# A nanobody against a DUF6883 domain-containing protein

The surface this nanobody covers on its target, a DUF6883 domain-containing protein from Betaproteobacteria, combines a short strand, the loop leading into it and one face of a neighbouring helix.

Target sequence: MLLPNIERASIDVTKLTGYVLNSTHPEGRHKARVFLSALGVTAADGEWLANTILSSLWKSDALLQNDTNWGAIYRVDMEVVRGHRCAKVRTGWLCTDEMAKLVTCFVIGECNETT

Starting nanobody (VHH): QVQLVETGGGLVQPGGSLRLSCTASGFTLSNYYMYWVRQAPGKGLEWLSGIEAGSGDISYARSVKGRFTISRDNAKNTLYLQMNSLQPDDTAVYFCVKISFNRRRYTASAYWGQGTQVTVSS

Modelled complex:
């Protein structure tokens, strides 16, 4: 199942550069360290990561996690490749009747490279 | 001003071929992730094929692999979809899509062309 409103999916890149990929953020730095070690991705790559996530949505299943007052939360796990590196990345999405917005993003493991 | 213009659609008999073109203006096409997506009558959107920025790495949906070929011509700033062995269930509006980045809002999202109709009928 594709993410609801996938055609209107959007990413606030400052959530990537200022938090998830920010090595000095009090909370986000732990995600940033794993992005760096797993994929060689840093805050300078925020636009690249956003484009990669948006393109990968079309190839990935979306799983409903819960409903909130603000909309439905969906999980989309995807494989992200950069050079010779591959990682499994978990993304979380807030979906309403009219939008789909990224709300979380982090590495959950390595890909299976021997298929 | 960013524009994507799809052309090359039309009526074709089963087993036939068409080449769709998507001409970009206002940006350099090879700097962006580009896709073809279609919508058959009364159906949802179906992603078909994409080409990555820079590297040009290509992927295909299983439903079209072996029949459709994505390519780009950087000199003409144009994306192509060569469609072979067309069947009636390939009838759809075909869209060219670009991943866009709005630098004022720091938001990444999709920008869609207006689409071109492909009809496969005997």
């Amino acid at each position: 199942m594709l993410l609801p409103n996938i055609e209107r999916a959007s990413i606030d890149v400052t959530k990537l550069t200022g938090y998830v990929l920010n090595s000095t953020h009090p909370e986000g730095r732990h995600k940033a360290r794993v992005f760096l070690s797993a994929l060689g991705v840093t805050a300078a790559d925020g636009e690249w990561l956003a484009n990669t996530i948006l393109s990968s949505l079309w190839k990935s299943d979306a799983l409903l996690q819960n409903d909130t007052n603000w909309g439905a939360i969906y999980r989309v796990d995807m494989e992200v490749v950069r050079g010779h590196r591959c990682a499994k990345v978990r993304t979380g999405w807030l979906c309403t009747d009219e939008m789909a917005k990224l709300v979380t993003c982090f590495v959950i493991g390595e890909c299976n490279e021997t298929t | 001003q960013v524009q994507l213009v799809e052309t090359g659609g039309g009526l074709v008999q089963p087993g036939g071929s068409l080449r769709l073109s998507c001409t970009a203006s206002g940006f350099t096409l090879s700097n962006y992730y580009m896709y073809w997506v279609r919508q058959a009558p009364g159906k949802g959107l179906e992603w078909l094929s994409g080409i990555e920025a820079g590297s040009g790495d290509i992927s295909y949906a299983r439903s079209v692999k072996g029949r459709f070929t994505i390519s780009r011509d950087n000199a003409k700033n144009t994306l192509y979809l060569q469609m072979n062995s067309l069947q009636p269930d390939d009838t759809a509006v075909y869209f060219c899509v670009k991943i866009s980045f709005n630098r004022r809002r720091y938001t990444a999202s999709a920008y869609w062309g207006q689409g071109t109709q492909v009809t496969v009928s005997s």

Numbering is sequential along each chain and follows no antibody scheme. Nothing here rests on binding measurements: every structure and outcome is a prediction.

The target's strand runs from Ala9 to Asp12, and the helical face from Glu47 to Lys59. In the starting binder, CDR3 residues Tyr106 and Ala108 form backbone hydrogen bonds with target Val13 and Ile11, while framework residues Val37, Leu45, Trp47 and Trp112 gather around target Trp58. Each step is compared with the parent, the best design up to that point.

## Step 1: S59R

S59R, in CDR2, is predicted to be deleterious. The parent's serine hydrogen-bonds to target Lys59, whereas the variant has no reliable docking geometry. Arginine probably disrupts that bond and brings like charges together.

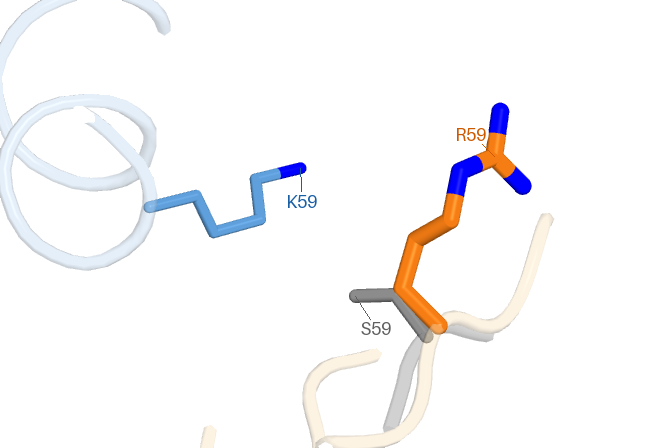
S59R beside target Lys59, with the old side chain gray, the new one orange and target residues blue. The close-ups each come from a single predicted structure, whose polar contacts are dashed; the text goes by what most predictions agree on, which may be fewer bonds.

## Step 2: Y35E

With Y35E in CDR1, the modelled interaction gets much weaker. Binder Tyr35 has no persistent target contact at this stage, so no lost contact explains why the pose becomes uncertain. A carboxylate may be costly to shield from water near target Leu54 and Trp58.

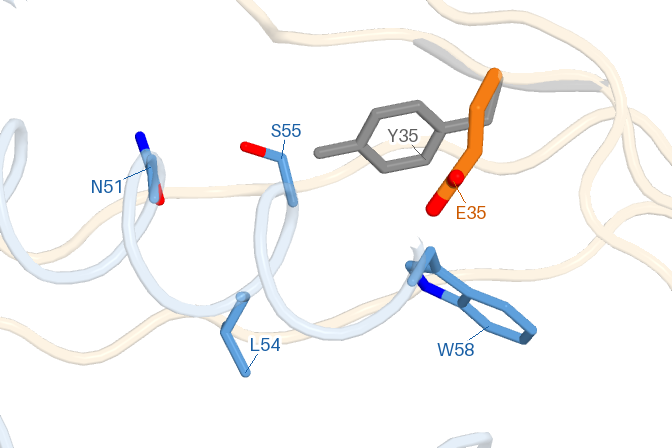
Y35E overlaid on the parent's pose, with target Leu54, Ser55 and Trp58.

## Step 3: F101R

The CDR3 substitution F101R is inferior by the score. Binder Phe101 rests against target Val13 and Glu47, and the arginine variant cannot be placed with confidence. Although a salt bridge to Glu47 looks plausible, the site seems to prefer a flat, nonpolar ring.

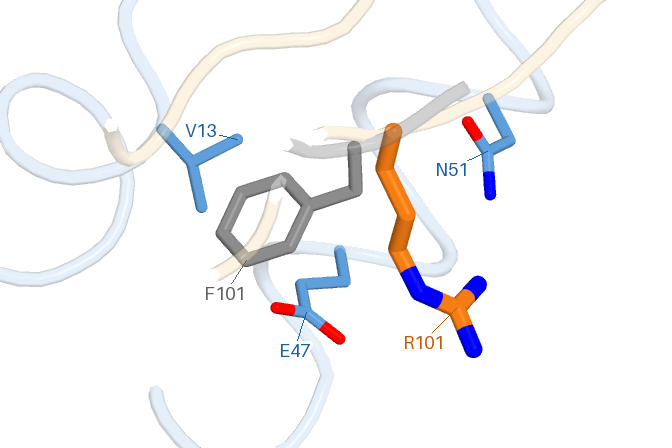
F101R with target Val13, Glu47 and Asn51.

## Step 4: A108G+S109D+A110M

This triple substitution in CDR3 is predicted to be very harmful. In the parent, Ala108 pairs with the backbone of target Ile11, Ser109 lies against Ser10, and Ala110 grazes Glu7 and Ala9. The variant has no dependable pose. Glycine may loosen the paired segment, but its effect cannot be separated from the other two.

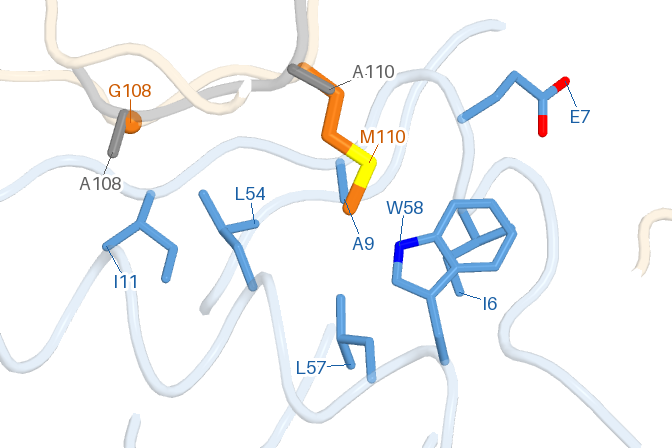
A108G and A110M with target Ala9, Ile11, Leu54 and Trp58.

## Step 5: Y106D

Y106D, also in CDR3, weakens the modelled interaction. Binder Tyr106 bonds through its backbone to target Val13 and leans on Thr14; with aspartate the placement becomes uncertain. Aspartate is a poor strand former and may also be repelled by nearby target Asp12.

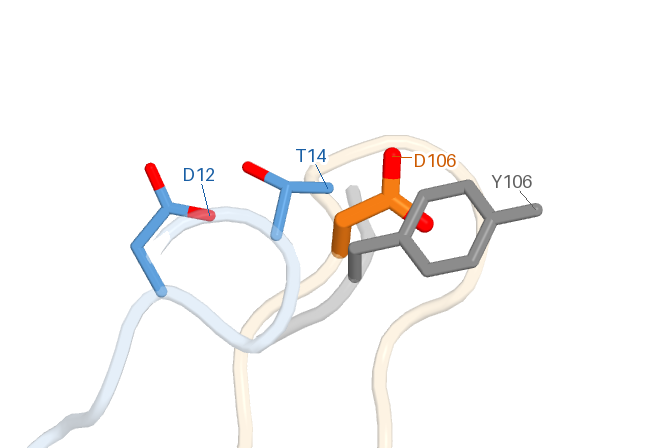
Y106D with target Asp12 and Thr14.

## Step 6: R103S

R103S is predicted to be harmful, so the starting design remains the parent. Arg103 in CDR3 holds no steady contact with the target, yet the serine variant lacks a convincing pose. The contacts offer no explanation, though longer-range attraction to target Glu47 is conceivable.

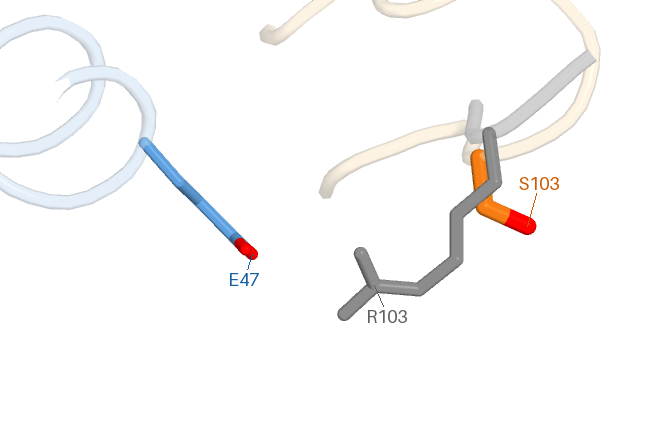
R103S with target Glu47.

## Step 7: A110Y

A110Y, in CDR3, is predicted to be strongly beneficial and is carried forward. Where alanine only brushes target Glu7 and Ala9, tyrosine packs against Glu7, Leu54 and Trp58, and hydrogen-bonds to Trp58 and the Leu54 backbone. Binder Ile99 also gains contact with target Ser55. The ring appears to fill a vacant space between loop and helix, with polar partners within reach of its hydroxyl.

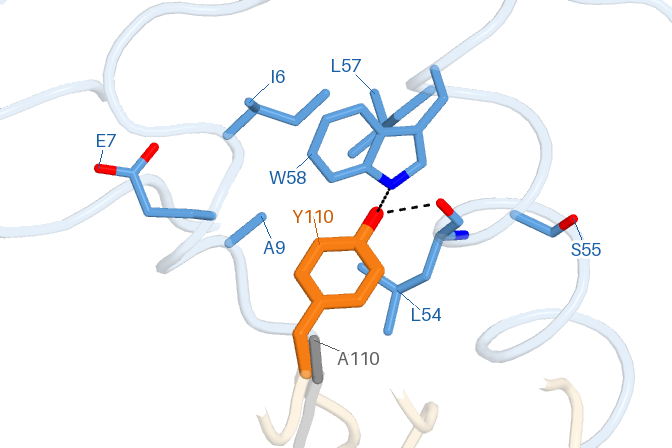
A110Y with target Glu7, Ala9, Leu54 and Trp58.

## Step 8: A108S

With A108S the modelled interaction gets stronger, and this variant becomes the parent. Serine keeps the backbone bond to target Ile11 and adds a hydrogen bond to Asn51, although binder Tyr33 loses its packing on that asparagine. One small residue now links the target's strand and helix, which probably accounts for the gain.

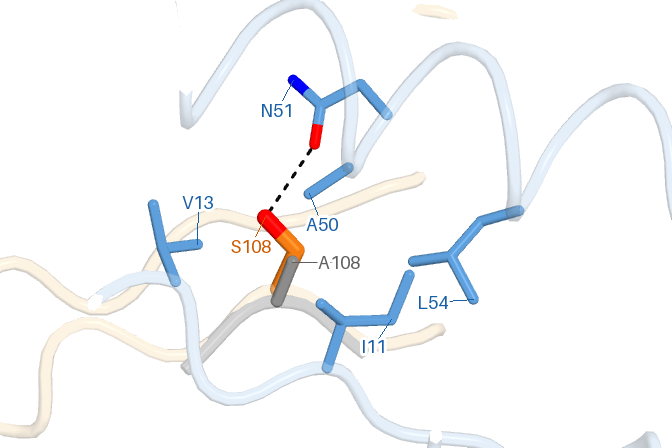
A108S with target Ile11, Ala50 and Asn51.

## Step 9: S108W

S108W is far inferior by the score. Tryptophan retains the backbone bond and touches target Ile11, Val13, Gly46, Glu47 and Ala50, but gives up the bond to Asn51. Binder Tyr35 also loses a hydrogen bond that it makes to target Ser55 in the parent, and binder Phe101 leaves Glu47. The bulky indole seems to win its contacts by displacing its neighbours.

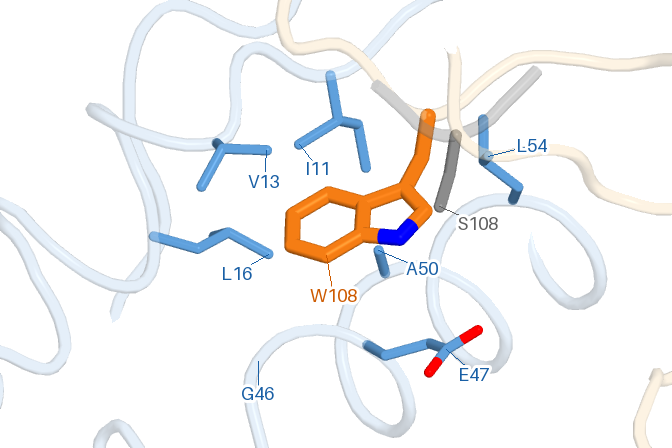
S108W with target Ile11, Val13, Gly46, Glu47 and Ala50.

## Step 10: Y106R

Y106R is predicted to be neutral and is not retained. Arginine preserves the backbone bond to target Val13 and the contact with Thr14, losing only the packing against Val13. The main chain probably does much of the work here, though the aspartate result shows that the side chain still matters.

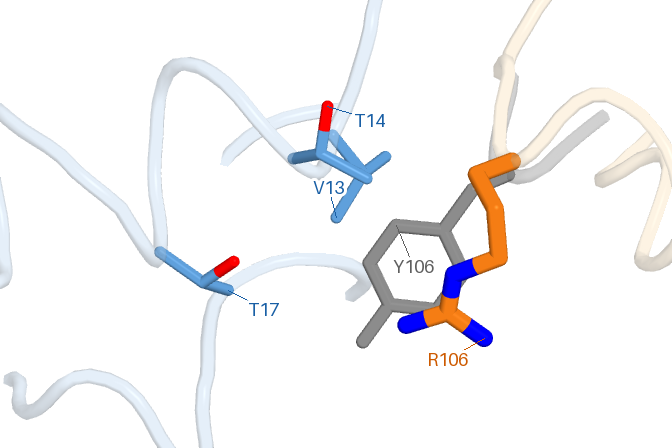
Y106R with target Val13, Thr14 and Thr17.

## Step 11: F101Y

F101Y is predicted to be harmless but brings no clear gain, so phenylalanine stays. Tyrosine covers the same target residues, Val13 and Glu47, while binder Tyr106 stops packing on Val13. Set beside F101R, this suggests that the ring is the useful feature and the hydroxyl is incidental.

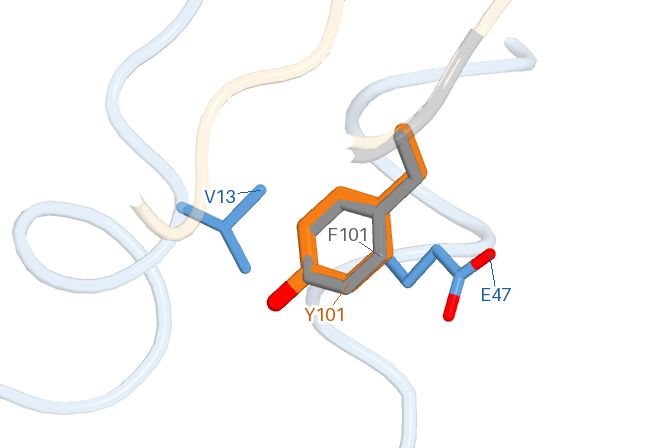
F101Y with target Val13 and Glu47.

## Step 12: Y110M

The modelled interaction gets weaker with Y110M. Methionine still meets target Leu54 and Trp58 and exchanges Glu7 for Ile6, but the tyrosine's hydrogen bonds disappear. Flexible hydrophobic bulk apparently replaces only part of what the phenol provides.

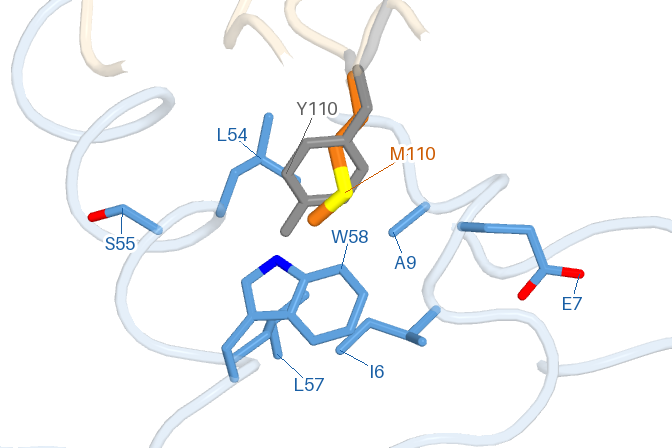
Y110M with target Ile6, Glu7, Leu54 and Trp58.

## Step 13: F101Y+Y106I+Y110N

Together these CDR3 substitutions are predicted to be highly deleterious. The parent's residues engage target Val13, Thr14, Glu47 and the site beside Trp58, whereas the variant finds no credible pose. F101Y is neutral alone, and asparagine looks too short to replace Tyr110, but isoleucine or the combination may also be responsible.

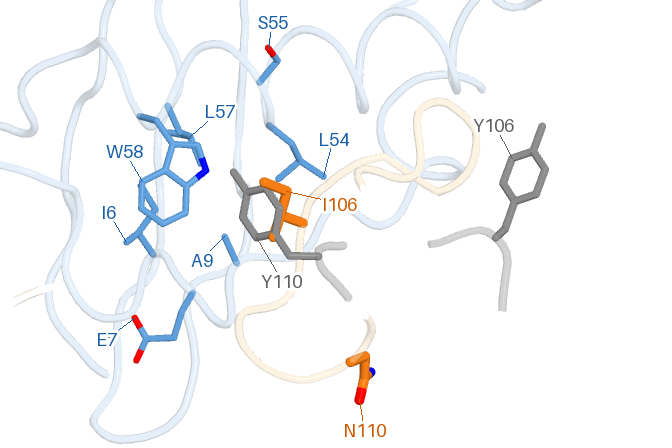
Y106I and Y110N overlaid on the parent's pose, with target Glu7, Leu54 and Trp58.

## Step 14: Y110H

Y110H makes the modelled interaction much weaker. Histidine packs against target Leu54 and Trp58 and keeps the hydrogen bond to Trp58, but loses Glu7 and the bond to the Leu54 backbone. New contacts from binder Tyr33 to target Asn51 and Thr52 do not compensate. Histidine fares worse than methionine, perhaps because a short polar ring is poorly suited to this largely nonpolar site.

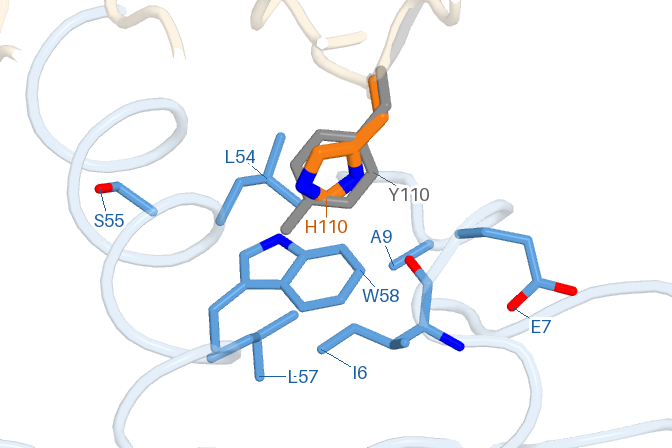
Y110H with target Glu7, Leu54 and Trp58.

## Step 15: Y35R+S108K+Y110F

This combination across CDR1 and CDR3 is far inferior by the score. It removes hydroxyls from binder residues that hydrogen-bond to target Ser55, Asn51, Leu54 and Trp58, and no trustworthy pose remains. Two long cationic side chains may be hard to accommodate, so the result says little about phenylalanine alone.

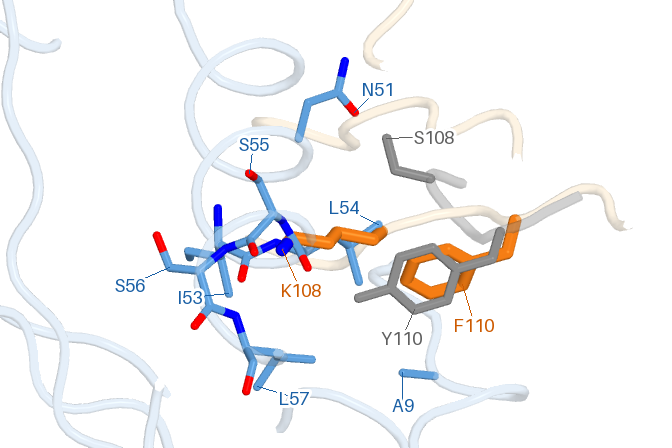
Y110F and S108K overlaid on the parent's pose, with target Ala9, Asn51 and Leu54.

## Step 16: L29I+R103Y+Y110A

L29I+R103Y+Y110A is predicted to be deleterious. The binder adopts a different pose, in which Tyr103 lies on target Asn51 and Ala110 touches Glu7 and Trp58 without the tyrosine's hydrogen bonds. CDR1 position 29 has no lasting contact before or after. Loss of Tyr110 is a likely contributor, though it is not isolated here.

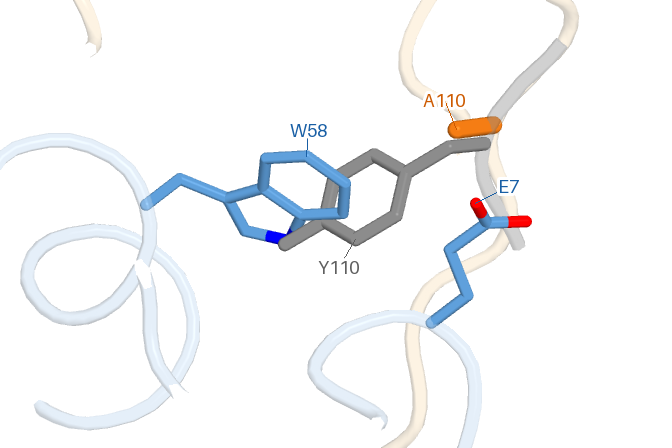
Y110A with target Glu7 and Trp58, the parent overlaid on the variant's pose.

## Step 17: Y33N

Y33N, in CDR1, is predicted to be neutral, and the parent is kept. Tyrosine rests on target Ser55, which asparagine scarcely reaches. That contact appears to contribute little in this parent.

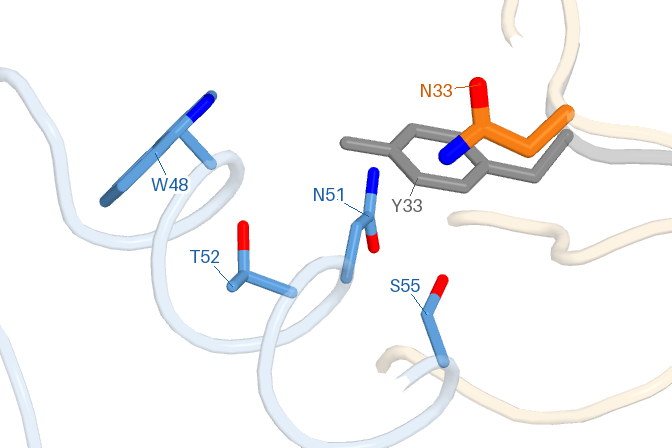
Y33N with target Trp48, Asn51, Thr52 and Ser55.

## Step 18: L29I+Y35I+Y106H

L29I+Y35I+Y106H is superior by the score, and all three substitutions enter the parent. Binder Ile35 trades the tyrosine's hydrogen bond and packing at target Ser55 for packing on Trp58. His106 keeps the backbone bond to target Val13 and the contact with Thr14, while Ile29 has no steady target contact. A better nonpolar enclosure of Trp58 is a reasonable explanation, but no single substitution can be credited.

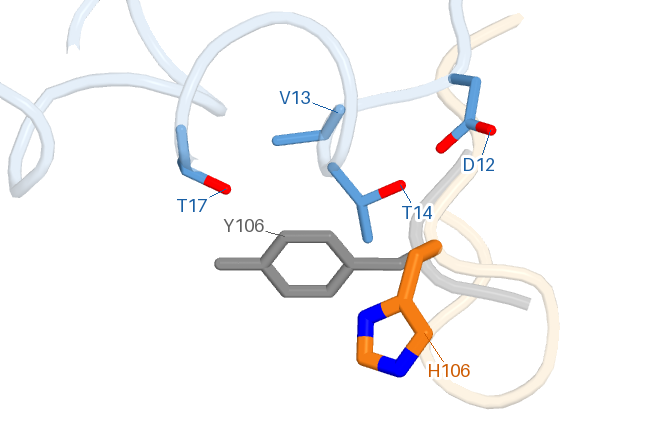
Y106H with target Asp12, Val13, Thr14 and Thr17.

## Step 19: I99S

I99S, in CDR3, is predicted to be very harmful and is discarded. Isoleucine spans target Asn51, Leu54 and Ser55, whereas serine reaches only Asn51. The smaller, polar side chain probably leaves a gap over the helix and uncovers part of Leu54.

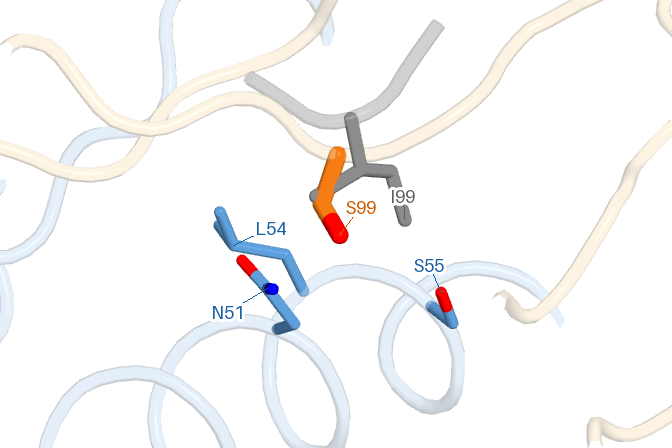
I99S with target Asn51, Leu54 and Ser55.

## The resulting design

The best design carries L29I+Y35I+Y106H+A108S+A110Y. It is far superior to the starting nanobody by the score, and its interface is predicted with confidence.

Final sequence: QVQLVETGGGLVQPGGSLRLSCTASGFTISNYYMIWVRQAPGKGLEWLSGIEAGSGDISYARSVKGRFTISRDNAKNTLYLQMNSLQPDDTAVYFCVKISFNRRRHTSSYYWGQGTQVTVSS

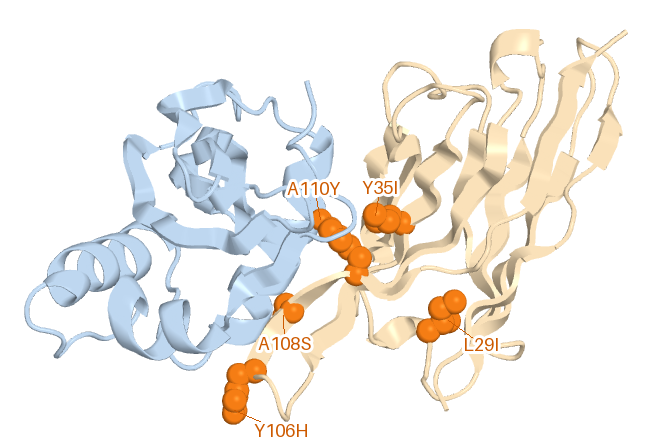
The final complex, with the target pale blue, the binder pale orange and side chains that differ from the start as orange spheres.

## What this target wants from a binder

The predictions favor close packing around target Leu54 and Trp58. The clearest preference is for tyrosine at binder position 110, where it combines ring packing with hydrogen bonds; alanine, methionine and histidine all fall short. Ile99 supplies nonpolar bulk over the helix that serine cannot replace. Binder Val37, Leu45, Trp47 and Trp112 surround Trp58 but are never varied, and Ile35 joins them as part of a favorable combination.

Along the strand, the models favor backbone pairing from binder positions 106 and 108 to target Val13 and Ile11. Position 108 does best with a small hydrogen-bonding side chain, serine, that reaches target Asn51. Position 106 accepts tyrosine, arginine or, in combination, histidine. Elsewhere, position 101 prefers an aromatic ring, and serine at 59 suits target Lys59.

The predictions argue against tryptophan's bulk at binder position 108, acidic residues at 35 and 106, arginine at 59 and 101, and exchanging Arg103 for serine. Added contacts appear to help most when they fill available space and leave the main existing interactions in place.